Mutating an antibody Fv against a Bacillaceae general stress protein

The target was a general stress protein from Bacillaceae, possibly a single domain of it: MAVIKELTTENEWNDMYRKSNEKKVYIFKHSTQCPISAEANEVYEKYVSNYTEDDAEFCLVKVIESRPVSNLIANDLEVTHHSPQLIIVEDESPSWCDTHRNITIESIKTALNEI

The starting Fv (chains H: and L:, each numbered sequentially; target residues carry no prefix): VH: QVQLQQSGPGLVKPSGTLSLTCAVSGASIFKMADYSWVRQSPGRGLEWIGGIDIRGRPHYSPSLKSRVTMSVDQPKNQFSLHLTSVTAADTAVYYCARDLFGFDYWGQGTLVTVSS VL: DIQLTQSPSSLSVSVGDRVTITCRASQAMYFDHAWYQQKPGKAPKLLLYAFDNLQSGVPSRFSGSGSGTDFTLTISSLQPEDFATYYCQHEDLLHFFGGGTKVEIK

Backbone model:
């Protein structure tokens, strides 16, 4: 059963950034104060809890509490910051990204050709 | 280094269409950054017109949405603004901007005057 | 629709003064907040993003704070190059700007 790892340091992000050369790395940017972000977080947790393969890393960054990490991710990937935001990283590049209520089980599965 | 270069006419007749283009160099438009158009006039200050999000979907200011469209020319790495049925109230300096952490790169600005 | 009200609309200040500019949203915001500096004839320049994060190259005398509906920009000790107009912004998919605050030499 896959688990979500919270990134709280720049070194943890740097490790995942490098790991994206071997596995897909999912980065969920979460705003703990935002109802829309809470909805998206429930979607992300449900997707991850049903994930059975060993070919991905699932991460979360709290955009207020871990602002330096959130900023570094946006700078390294050159993806406009949003919260909530889900980014799939492959080979140190974003391969898919969406935000807000566009983060759904169906949109994630469509991005990965699972449906 | 990212640079935004604007082009388009600076004079538009009333009831006509204002059209501007922003050429981006130093980054690809579809590298999942947002891009926007903003205008500035003495009477209204800074006003966001609309933008294209990281998925290429347009979003428009509610006050302008009936008159505005935006388009992307991906091969040329350009995006454009079209504002129809212009009046003197649309006279402003128009900027394009990249939105990564906020609007971190801006075009040089184009003064567009609506006059007969 | 969200409206941002900046106050004051203008300030007359001296070099070395502490400057505080406020921005009030018409409703509570859960999205990011930014501040811009603009000098005549130039495009706005991003100072702060995500409430209190300094953009690269911005001096540490600039700081931001706030939550809910009330946000502030502070210049701890005004320098000659800080005379400009300042704008607040709420941003996400839609963007809203404040009316601006002109900071002038006394």
């Amino acid at each position: 059963m896959a688990v979500i790892k919270e990134l709280t340091t720049e070194n943890e992000w740097n490790d995942m950034y490098r790991k994206s050369n071997e596995k897909k790395v999912y980065i969920f940017k979460h705003s703990t104060q935002c109802p829309i972000s809470a909805e998206a977080n429930e979607v992300y947790e449900k997707y991850v809890s049903n994930y059975t393969e060993d070919d991905a890393e699932f991460c979360l960054v709290k955009v207020i509490e871990s602002r330096p990490v959130s900023n570094l991710i946006a700078n390294d990937l050159e993806v406009t910051h949003h919260s909530p935001q889900l980014i799939i990283v492959e080979d140190e590049s974003p391969s898919w990204c969406d935000t807000h209520r566009n983060i759904t089980i169906e949109s994630i599965k469509t991005a990965l050709n699972e449906i | 280094q990212v640079q935004l270069q604007q082009s388009g006419p600076g004079l538009v007749k009333p009831s006509g269409t204002l059209s501007l283009t922003c050429a981006v160099s130093g980054a690809s438009i579809f590298k999942m950054a947002d891009y926007s158009w903003v205008r500035q006039s003495p009477g209204r200050g800074l006003e966001w017109i609309g933008g294209i999000d990281i998925r290429g979907r347009p979003h428009y200011s509610p006050s302008l949405k009936s008159r505005v469209t935006m388009s992307v020319d991906q091969p040329k790495n350009q995006f454009s603004l079209h504002l129809t049925s212009v009046t003197a109230a649309d006279t402003a300096v128009y900027y394009c901007a990249r939105d990564l952490f906020g609007f971190d790169y801006w075009g040089q600005g184009t003064l567009v005057t609506v006059s007969s | 629709d969200i409206q941002l009200t900046q106050s004051p609309s203008s300030l007359s200040v001296s070099v070395g003064d502490r400057v505080t500019i406020t921005c009030r949203a018409s409703q509570a915001m859960y999205f990011d907040h930014a501040w811009y500096q603009q000098k005549p004839g130039k495009a706005p320049k991003l100072l702060l993003y995500a409430f209190d994060n300094l953009q690269s190259g911005v001096p540490s005398r600039f700081s931001g704070s706030g939550s809910g509906t009330d946000f502030t920009l502070t210049i701890s000790s005004l320098q000659p190059e800080d005379f400009a107009t300042y704008y607040c912004q709420h941003e996400d998919l839609l963007h809203f700007f404040g009316g601006g605050t002109k900071v002038e030499i006394k």

All structures here, and every gain, loss or tie in binding, came from computation rather than measurement.

1. The short version for H:Ala33Gln: predicted binding improved. The alanine, in CDR-H1, had only grazed Glu78 and Thr80 in a target loop. Glutamine was long enough to hydrogen-bond to the backbone of Glu78, which probably explained the gain, even though L:Tyr30 lost touch with Cys34 and Pro35. Backbone groups offer polar partners whatever side chain the target carries there. This became the working design.

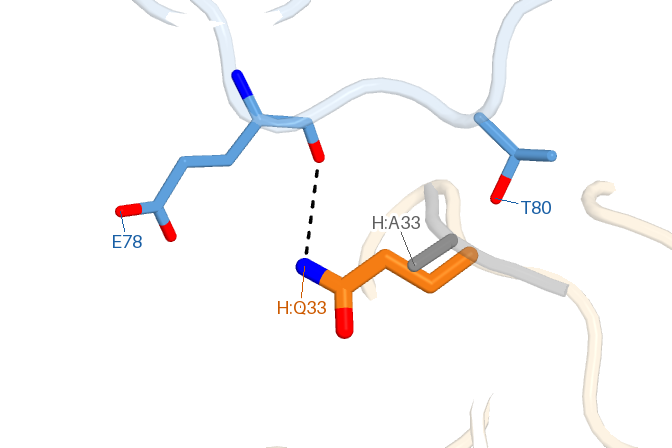
H:Ala33Gln beside Glu78 and Thr80, with the old side chain in gray, the new one in orange and target residues in blue. In every panel, a dashed line is a polar contact in that particular model; the text goes by what most predictions agree on, which may be fewer bonds.

2. The complex with the H:Arg57Tyr variant was predicted to be weaker than with the working design. This CDR-H2 arginine had formed a salt bridge with Asp98, on a target strand, and rested against Asn102. Tyrosine made no lasting contact with the target. Losing the charge pair was the likely cost, and new light-chain contacts with Cys34 and Arg67 did not make up for it. The arginine stayed.

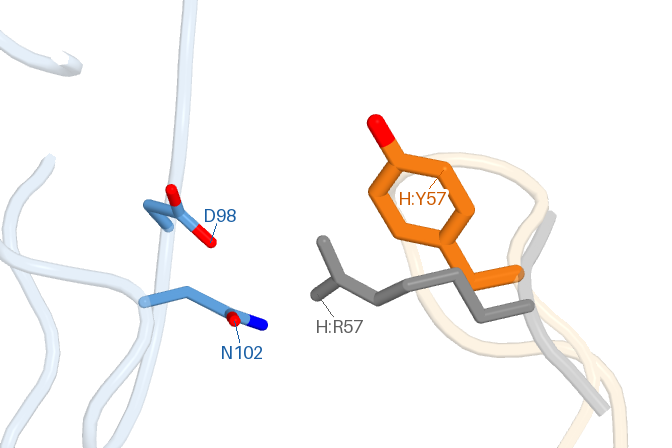
H:Arg57Tyr, shown with Asp98 and Asn102.

3. The L:Asp92Glu variant showed about the same predicted binding as the working design. In CDR-L3, the aspartate had hydrogen-bonded to His82 and His100. Glutamate kept the charge, but with its extra carbon it made neither bond and only brushed His82. Contacts gained by H:Asp99, L:Phe31 and L:Ala50 may have compensated, or the bonds may have been worth little. The mutation was not kept.

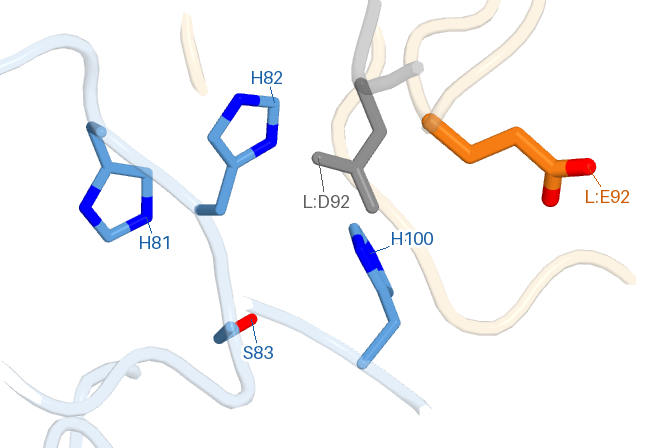
L:Asp92Glu with His81, His82, Ser83 and His100.

4. The L:Ala50Leu variant brought no predicted gain and no loss. This CDR-L2 position faced Arg67 and Asn71 on a target helix, and alanine made only glancing contact with them. Leucine extended to His81 as well, but touched all of them just as lightly. Extra hydrophobic bulk apparently had little to offer these polar neighbors, and alanine remained.

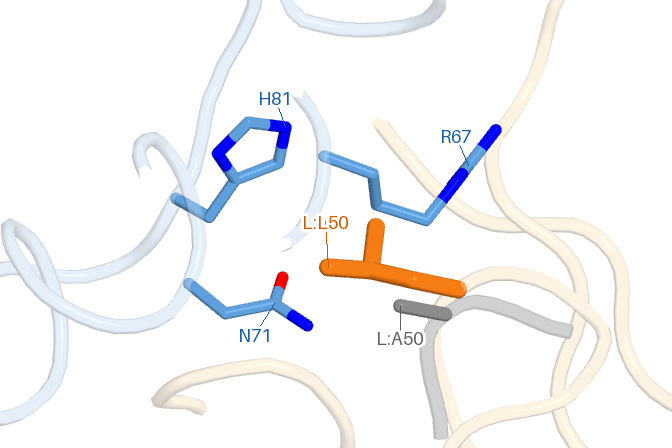
L:Ala50Leu near Arg67, Asn71 and His81.

5. In the H:Asp34Ser variant, the modelled hold on the target was about as strong as in the working design. The CDR-H1 aspartate had sat against Thr80, made a backbone hydrogen bond to it, and also bonded to His82. Serine preserved the Thr80 interactions and gave up the His82 bond, while H:Ile54 gained contact with both residues. The acidic group thus seemed dispensable, but removing it earned nothing, so aspartate stayed.

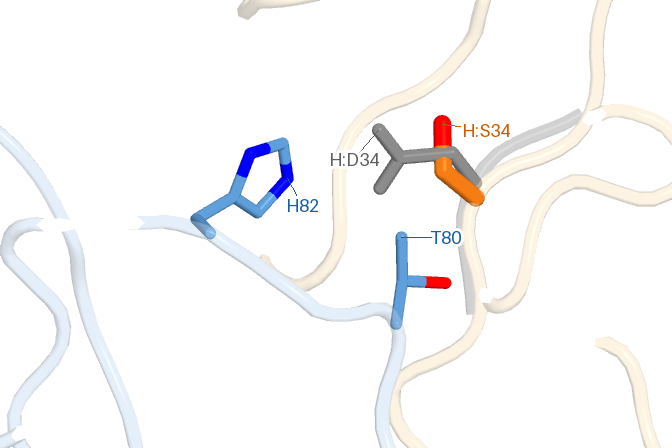
H:Asp34Ser alongside Thr80 and His82.

6. With L:Ala50Tyr, the target was expected to be held about equally tightly. Unlike alanine or leucine, tyrosine settled firmly against Arg67, Asn71 and His81, and L:Tyr30 regained Cys34. An aromatic ring can pair well with arginine and histidine, so the contacts alone did not explain the tie. Burying polar groups has a cost, which may have cancelled the benefit. The working design was unchanged.

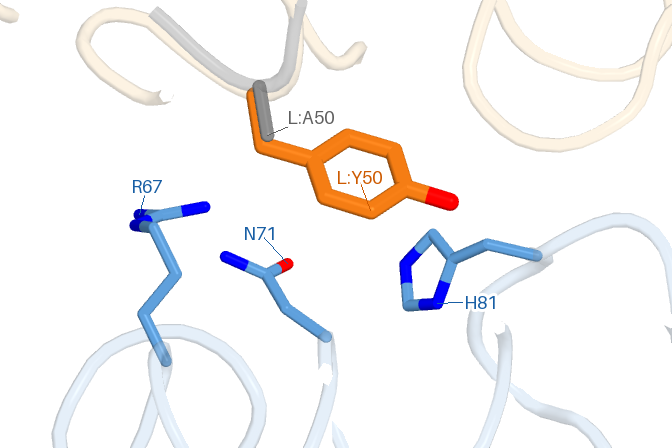
L:Ala50Tyr with Arg67, Asn71 and His81.

7. The short version for H:Arg55Gln: likely no change in computed binding. This CDR-H2 arginine had leaned on Asp98 without forming a salt bridge to it. Glutamine replaced that contact with a hydrogen bond to the backbone of Cys97, and the light chain picked up contacts with Cys34 and Arg67. It looked like an even trade, suggesting that this charge mattered less than the one on H:Arg57. The mutation was set aside.

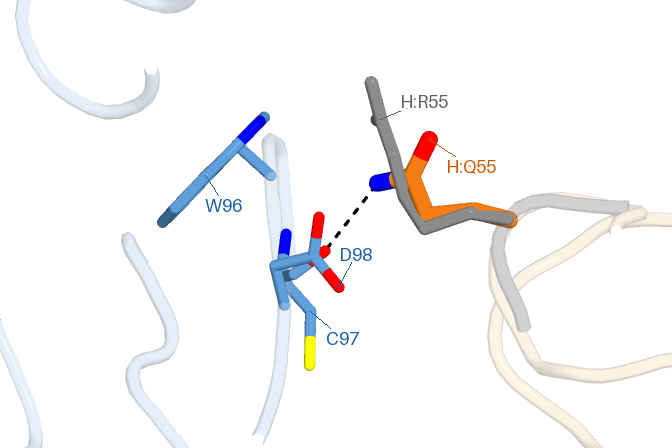
H:Arg55Gln next to Trp96, Cys97 and Asp98.

8. The complex with the H:Asp34Ala variant was predicted to be about as tight as with the working design. Like serine, alanine lost the His82 bond but kept both the contact with Thr80 and the backbone hydrogen bond to it, and H:Ile54 again met Thr80 and His82. Since alanine has no polar side-chain group, the position probably contributed mainly through its backbone and close fit. Aspartate was retained.

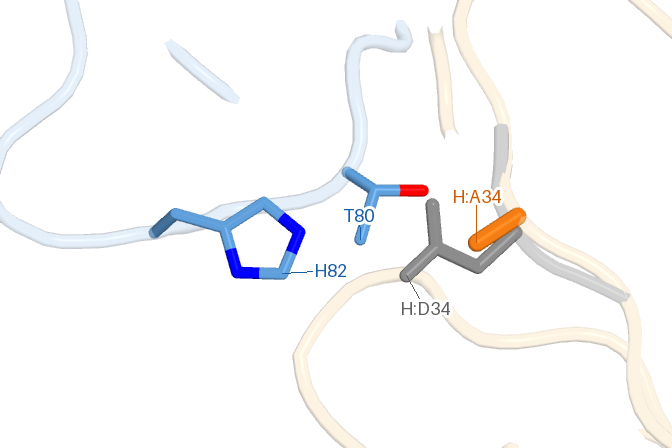
H:Asp34Ala, shown with Thr80 and His82.

9. The H:Arg57Leu variant showed reduced predicted binding. Leucine, like tyrosine, found no stable partner in place of the Asp98 salt bridge and the Asn102 contact. H:Arg55 also came away from Asp98, and L:Asp92 lost its bonds to His82 and His100, although the light chain gained contacts at Cys34 and Pro35. Both weaker replacements lacked a positive charge able to reach Asp98, which pointed to that pairing as the common cause. Arginine again stayed.

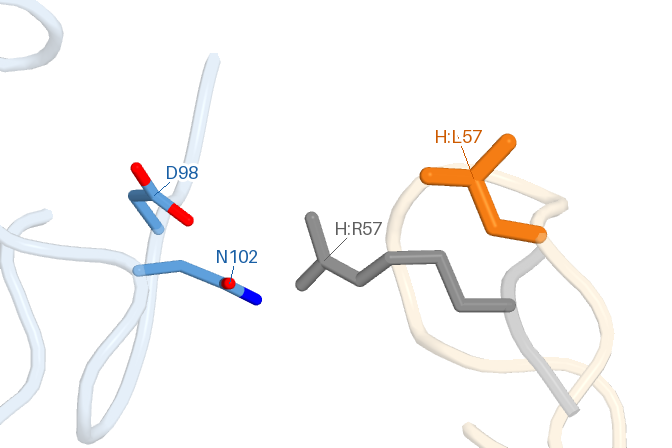
H:Arg57Leu with Asp98 and Asn102.

10. The H:Met32Phe variant was a keeper, predicted to bind the target better. The CDR-H1 methionine had lain against Val79, Pro94 and Trp96, with its backbone hydrogen-bonded to that of Thr80. Phenylalanine kept all of this and also reached Ser95 and Cys97. Elsewhere, H:Ile54 gained Asp98 and Thr99, and L:Tyr30 gained Cys34. A broad, rigid ring plausibly covered this largely hydrophobic patch between loop and strand better than a flexible chain. It joined H:Ala33Gln in the working design.

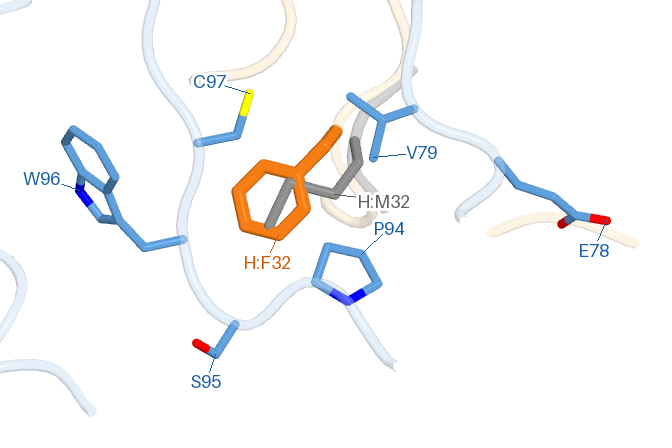
H:Met32Phe among Glu78, Val79, Pro94, Ser95, Trp96 and Cys97.

11. In the L:Tyr49Leu variant, the predicted interaction was about as strong as in the working design. This framework tyrosine had scarcely reached Asn71, and leucine had no consistent contact with the target. L:Asp92 lost its bond to His82, with no evident penalty. The position seemed too peripheral to matter much, and tyrosine was left in place.

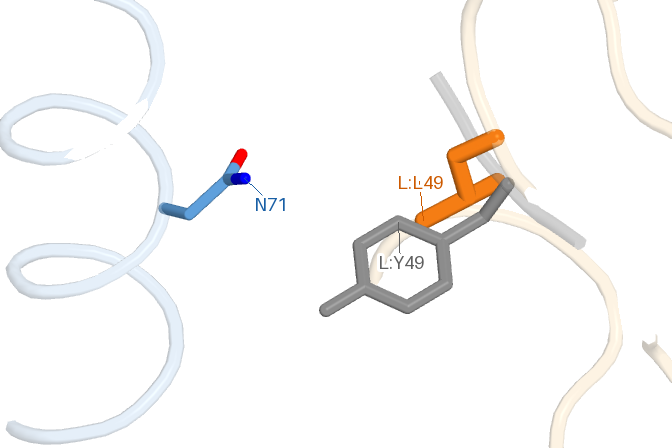
L:Tyr49Leu near Asn71.

12. With H:Phe101Leu, the target was expected to be held more tightly. In CDR-H3, phenylalanine had rested on Asn71, Ala74 and Asn75 along the target helix. Leucine kept Asn71 and Ala74 but exchanged Asn75 for His81 in the neighboring loop. The smaller, branched side chain may have fitted better between helix and loop, though the contacts did not establish why the exchange helped. The mutation was carried into the working design.

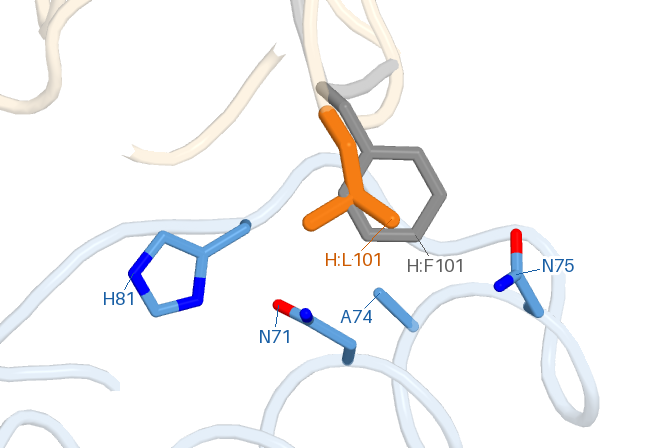
H:Phe101Leu with Asn71, Ala74, Asn75 and His81.

13. The short version for L:His33Leu: predicted binding stayed about level. Neither histidine nor leucine at this CDR-L1 position made sustained contact with the target, so any effect would have been indirect. L:Asp92 and L:Leu93 both lost contact with His82 without apparent cost, another sign that those interactions had some slack. Histidine was kept.

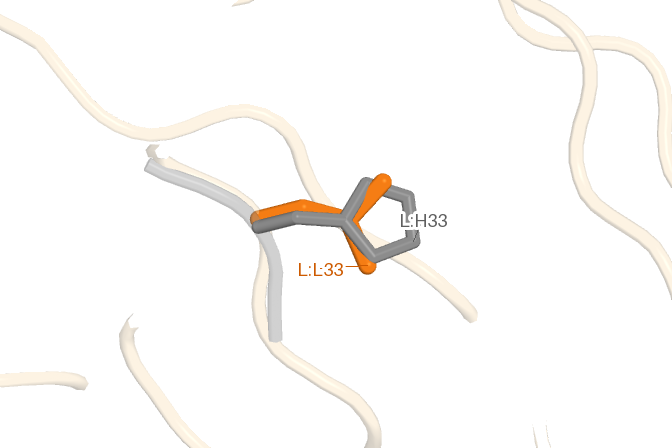
Close-up of L:His33Leu, with no target residue near enough to be drawn.

14. The complex with the L:Asn53Ser variant was modelled as about as tight as with the working design. The CDR-L2 asparagine had hydrogen-bonded to Asn71, and serine did the same. Both are small polar residues that can donate or accept a hydrogen bond, so they probably served the same purpose here. The working design kept asparagine.

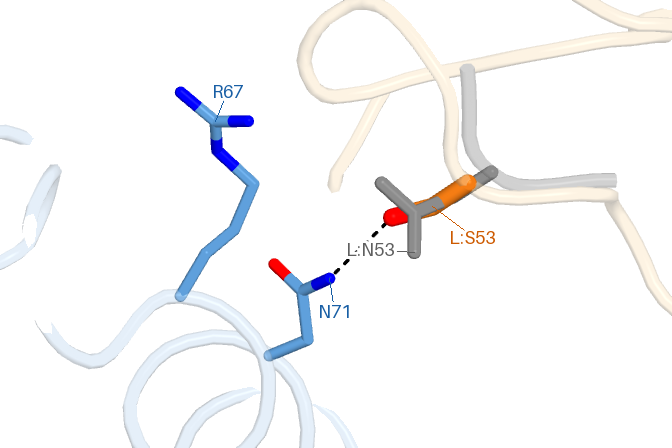
L:Asn53Ser beside Arg67 and Asn71.

15. The L:Tyr30Met variant showed essentially unchanged predicted binding. The CDR-L1 tyrosine had hydrogen-bonded to the backbone of Gln33 and lain across Gln33, Cys34 and Pro35. Methionine only rested against Gln33. The contacts did not explain why so much could go without a penalty, although the tyrosine's hold on Cys34 and Pro35 had come and gone between designs and may have been loose. The mutation was not adopted.

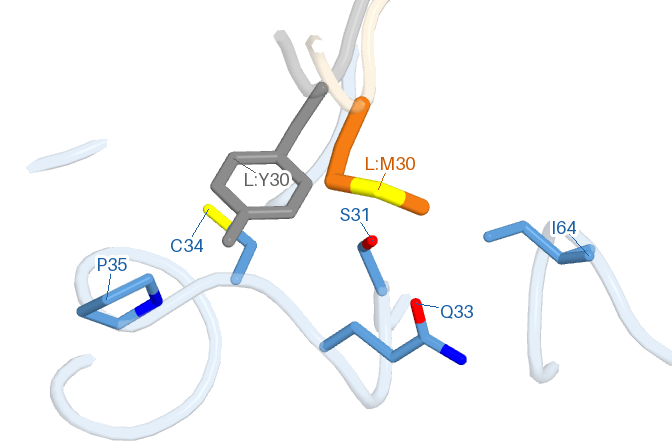
L:Tyr30Met with Ser31, Gln33, Cys34, Pro35 and Ile64.

The best design overall was H:Met32Phe/H:Ala33Gln/H:Phe101Leu, with a confidently modelled interface and far better predicted binding than the starting Fv.

Its sequence: VH: QVQLQQSGPGLVKPSGTLSLTCAVSGASIFKFQDYSWVRQSPGRGLEWIGGIDIRGRPHYSPSLKSRVTMSVDQPKNQFSLHLTSVTAADTAVYYCARDLLGFDYWGQGTLVTVSS VL: DIQLTQSPSSLSVSVGDRVTITCRASQAMYFDHAWYQQKPGKAPKLLLYAFDNLQSGVPSRFSGSGSGTDFTLTISSLQPEDFATYYCQHEDLLHFFGGGTKVEIK

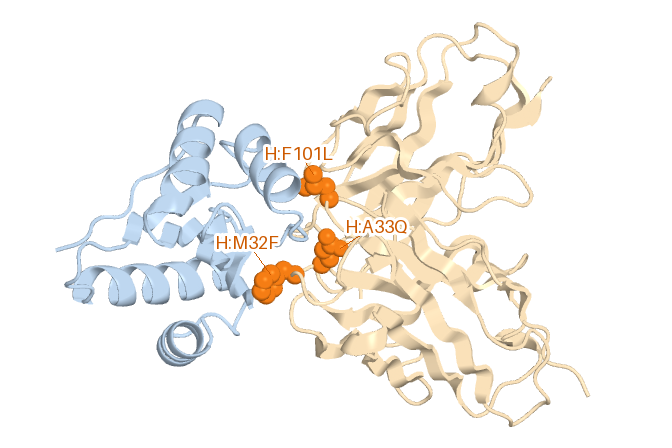
The whole final complex, with the target in pale blue, the binder in pale orange and the side chains that differ from the start as orange spheres.

So what did this target want? The predictions favored a heavy-chain grip on the loop from Glu78 to His82, built on backbone hydrogen bonds from H:Phe32, H:Asp34 and H:Asp99 to Thr80 and from H:Leu100 to His81. Around that core, they favored an aromatic ring at H:32 for Val79 and the Pro94 to Cys97 strand, a polar side chain at H:33 long enough to reach the Glu78 backbone, and leucine over phenylalanine at H:101, against Asn71, Ala74 and His81. They also favored arginine at H:57, paired with Asp98, while H:Ile54 lay along the same strand.

The main thing to avoid, by these predictions, was replacing H:Arg57 with an uncharged aromatic or aliphatic residue. H:34 tolerated serine or alanine, and H:55 tolerated glutamine, although in the final model H:Arg55 also formed a salt bridge with Glu114. The light chain contacted Arg67, Asn71, His82, His100 and the stretch from Gln33 to Pro35, but none of the mutations tried there clearly shifted predicted binding, even when they added bulk or removed hydrogen bonds. The predictions favored matching shape and chemistry at a few heavy-chain positions over simply adding contacts.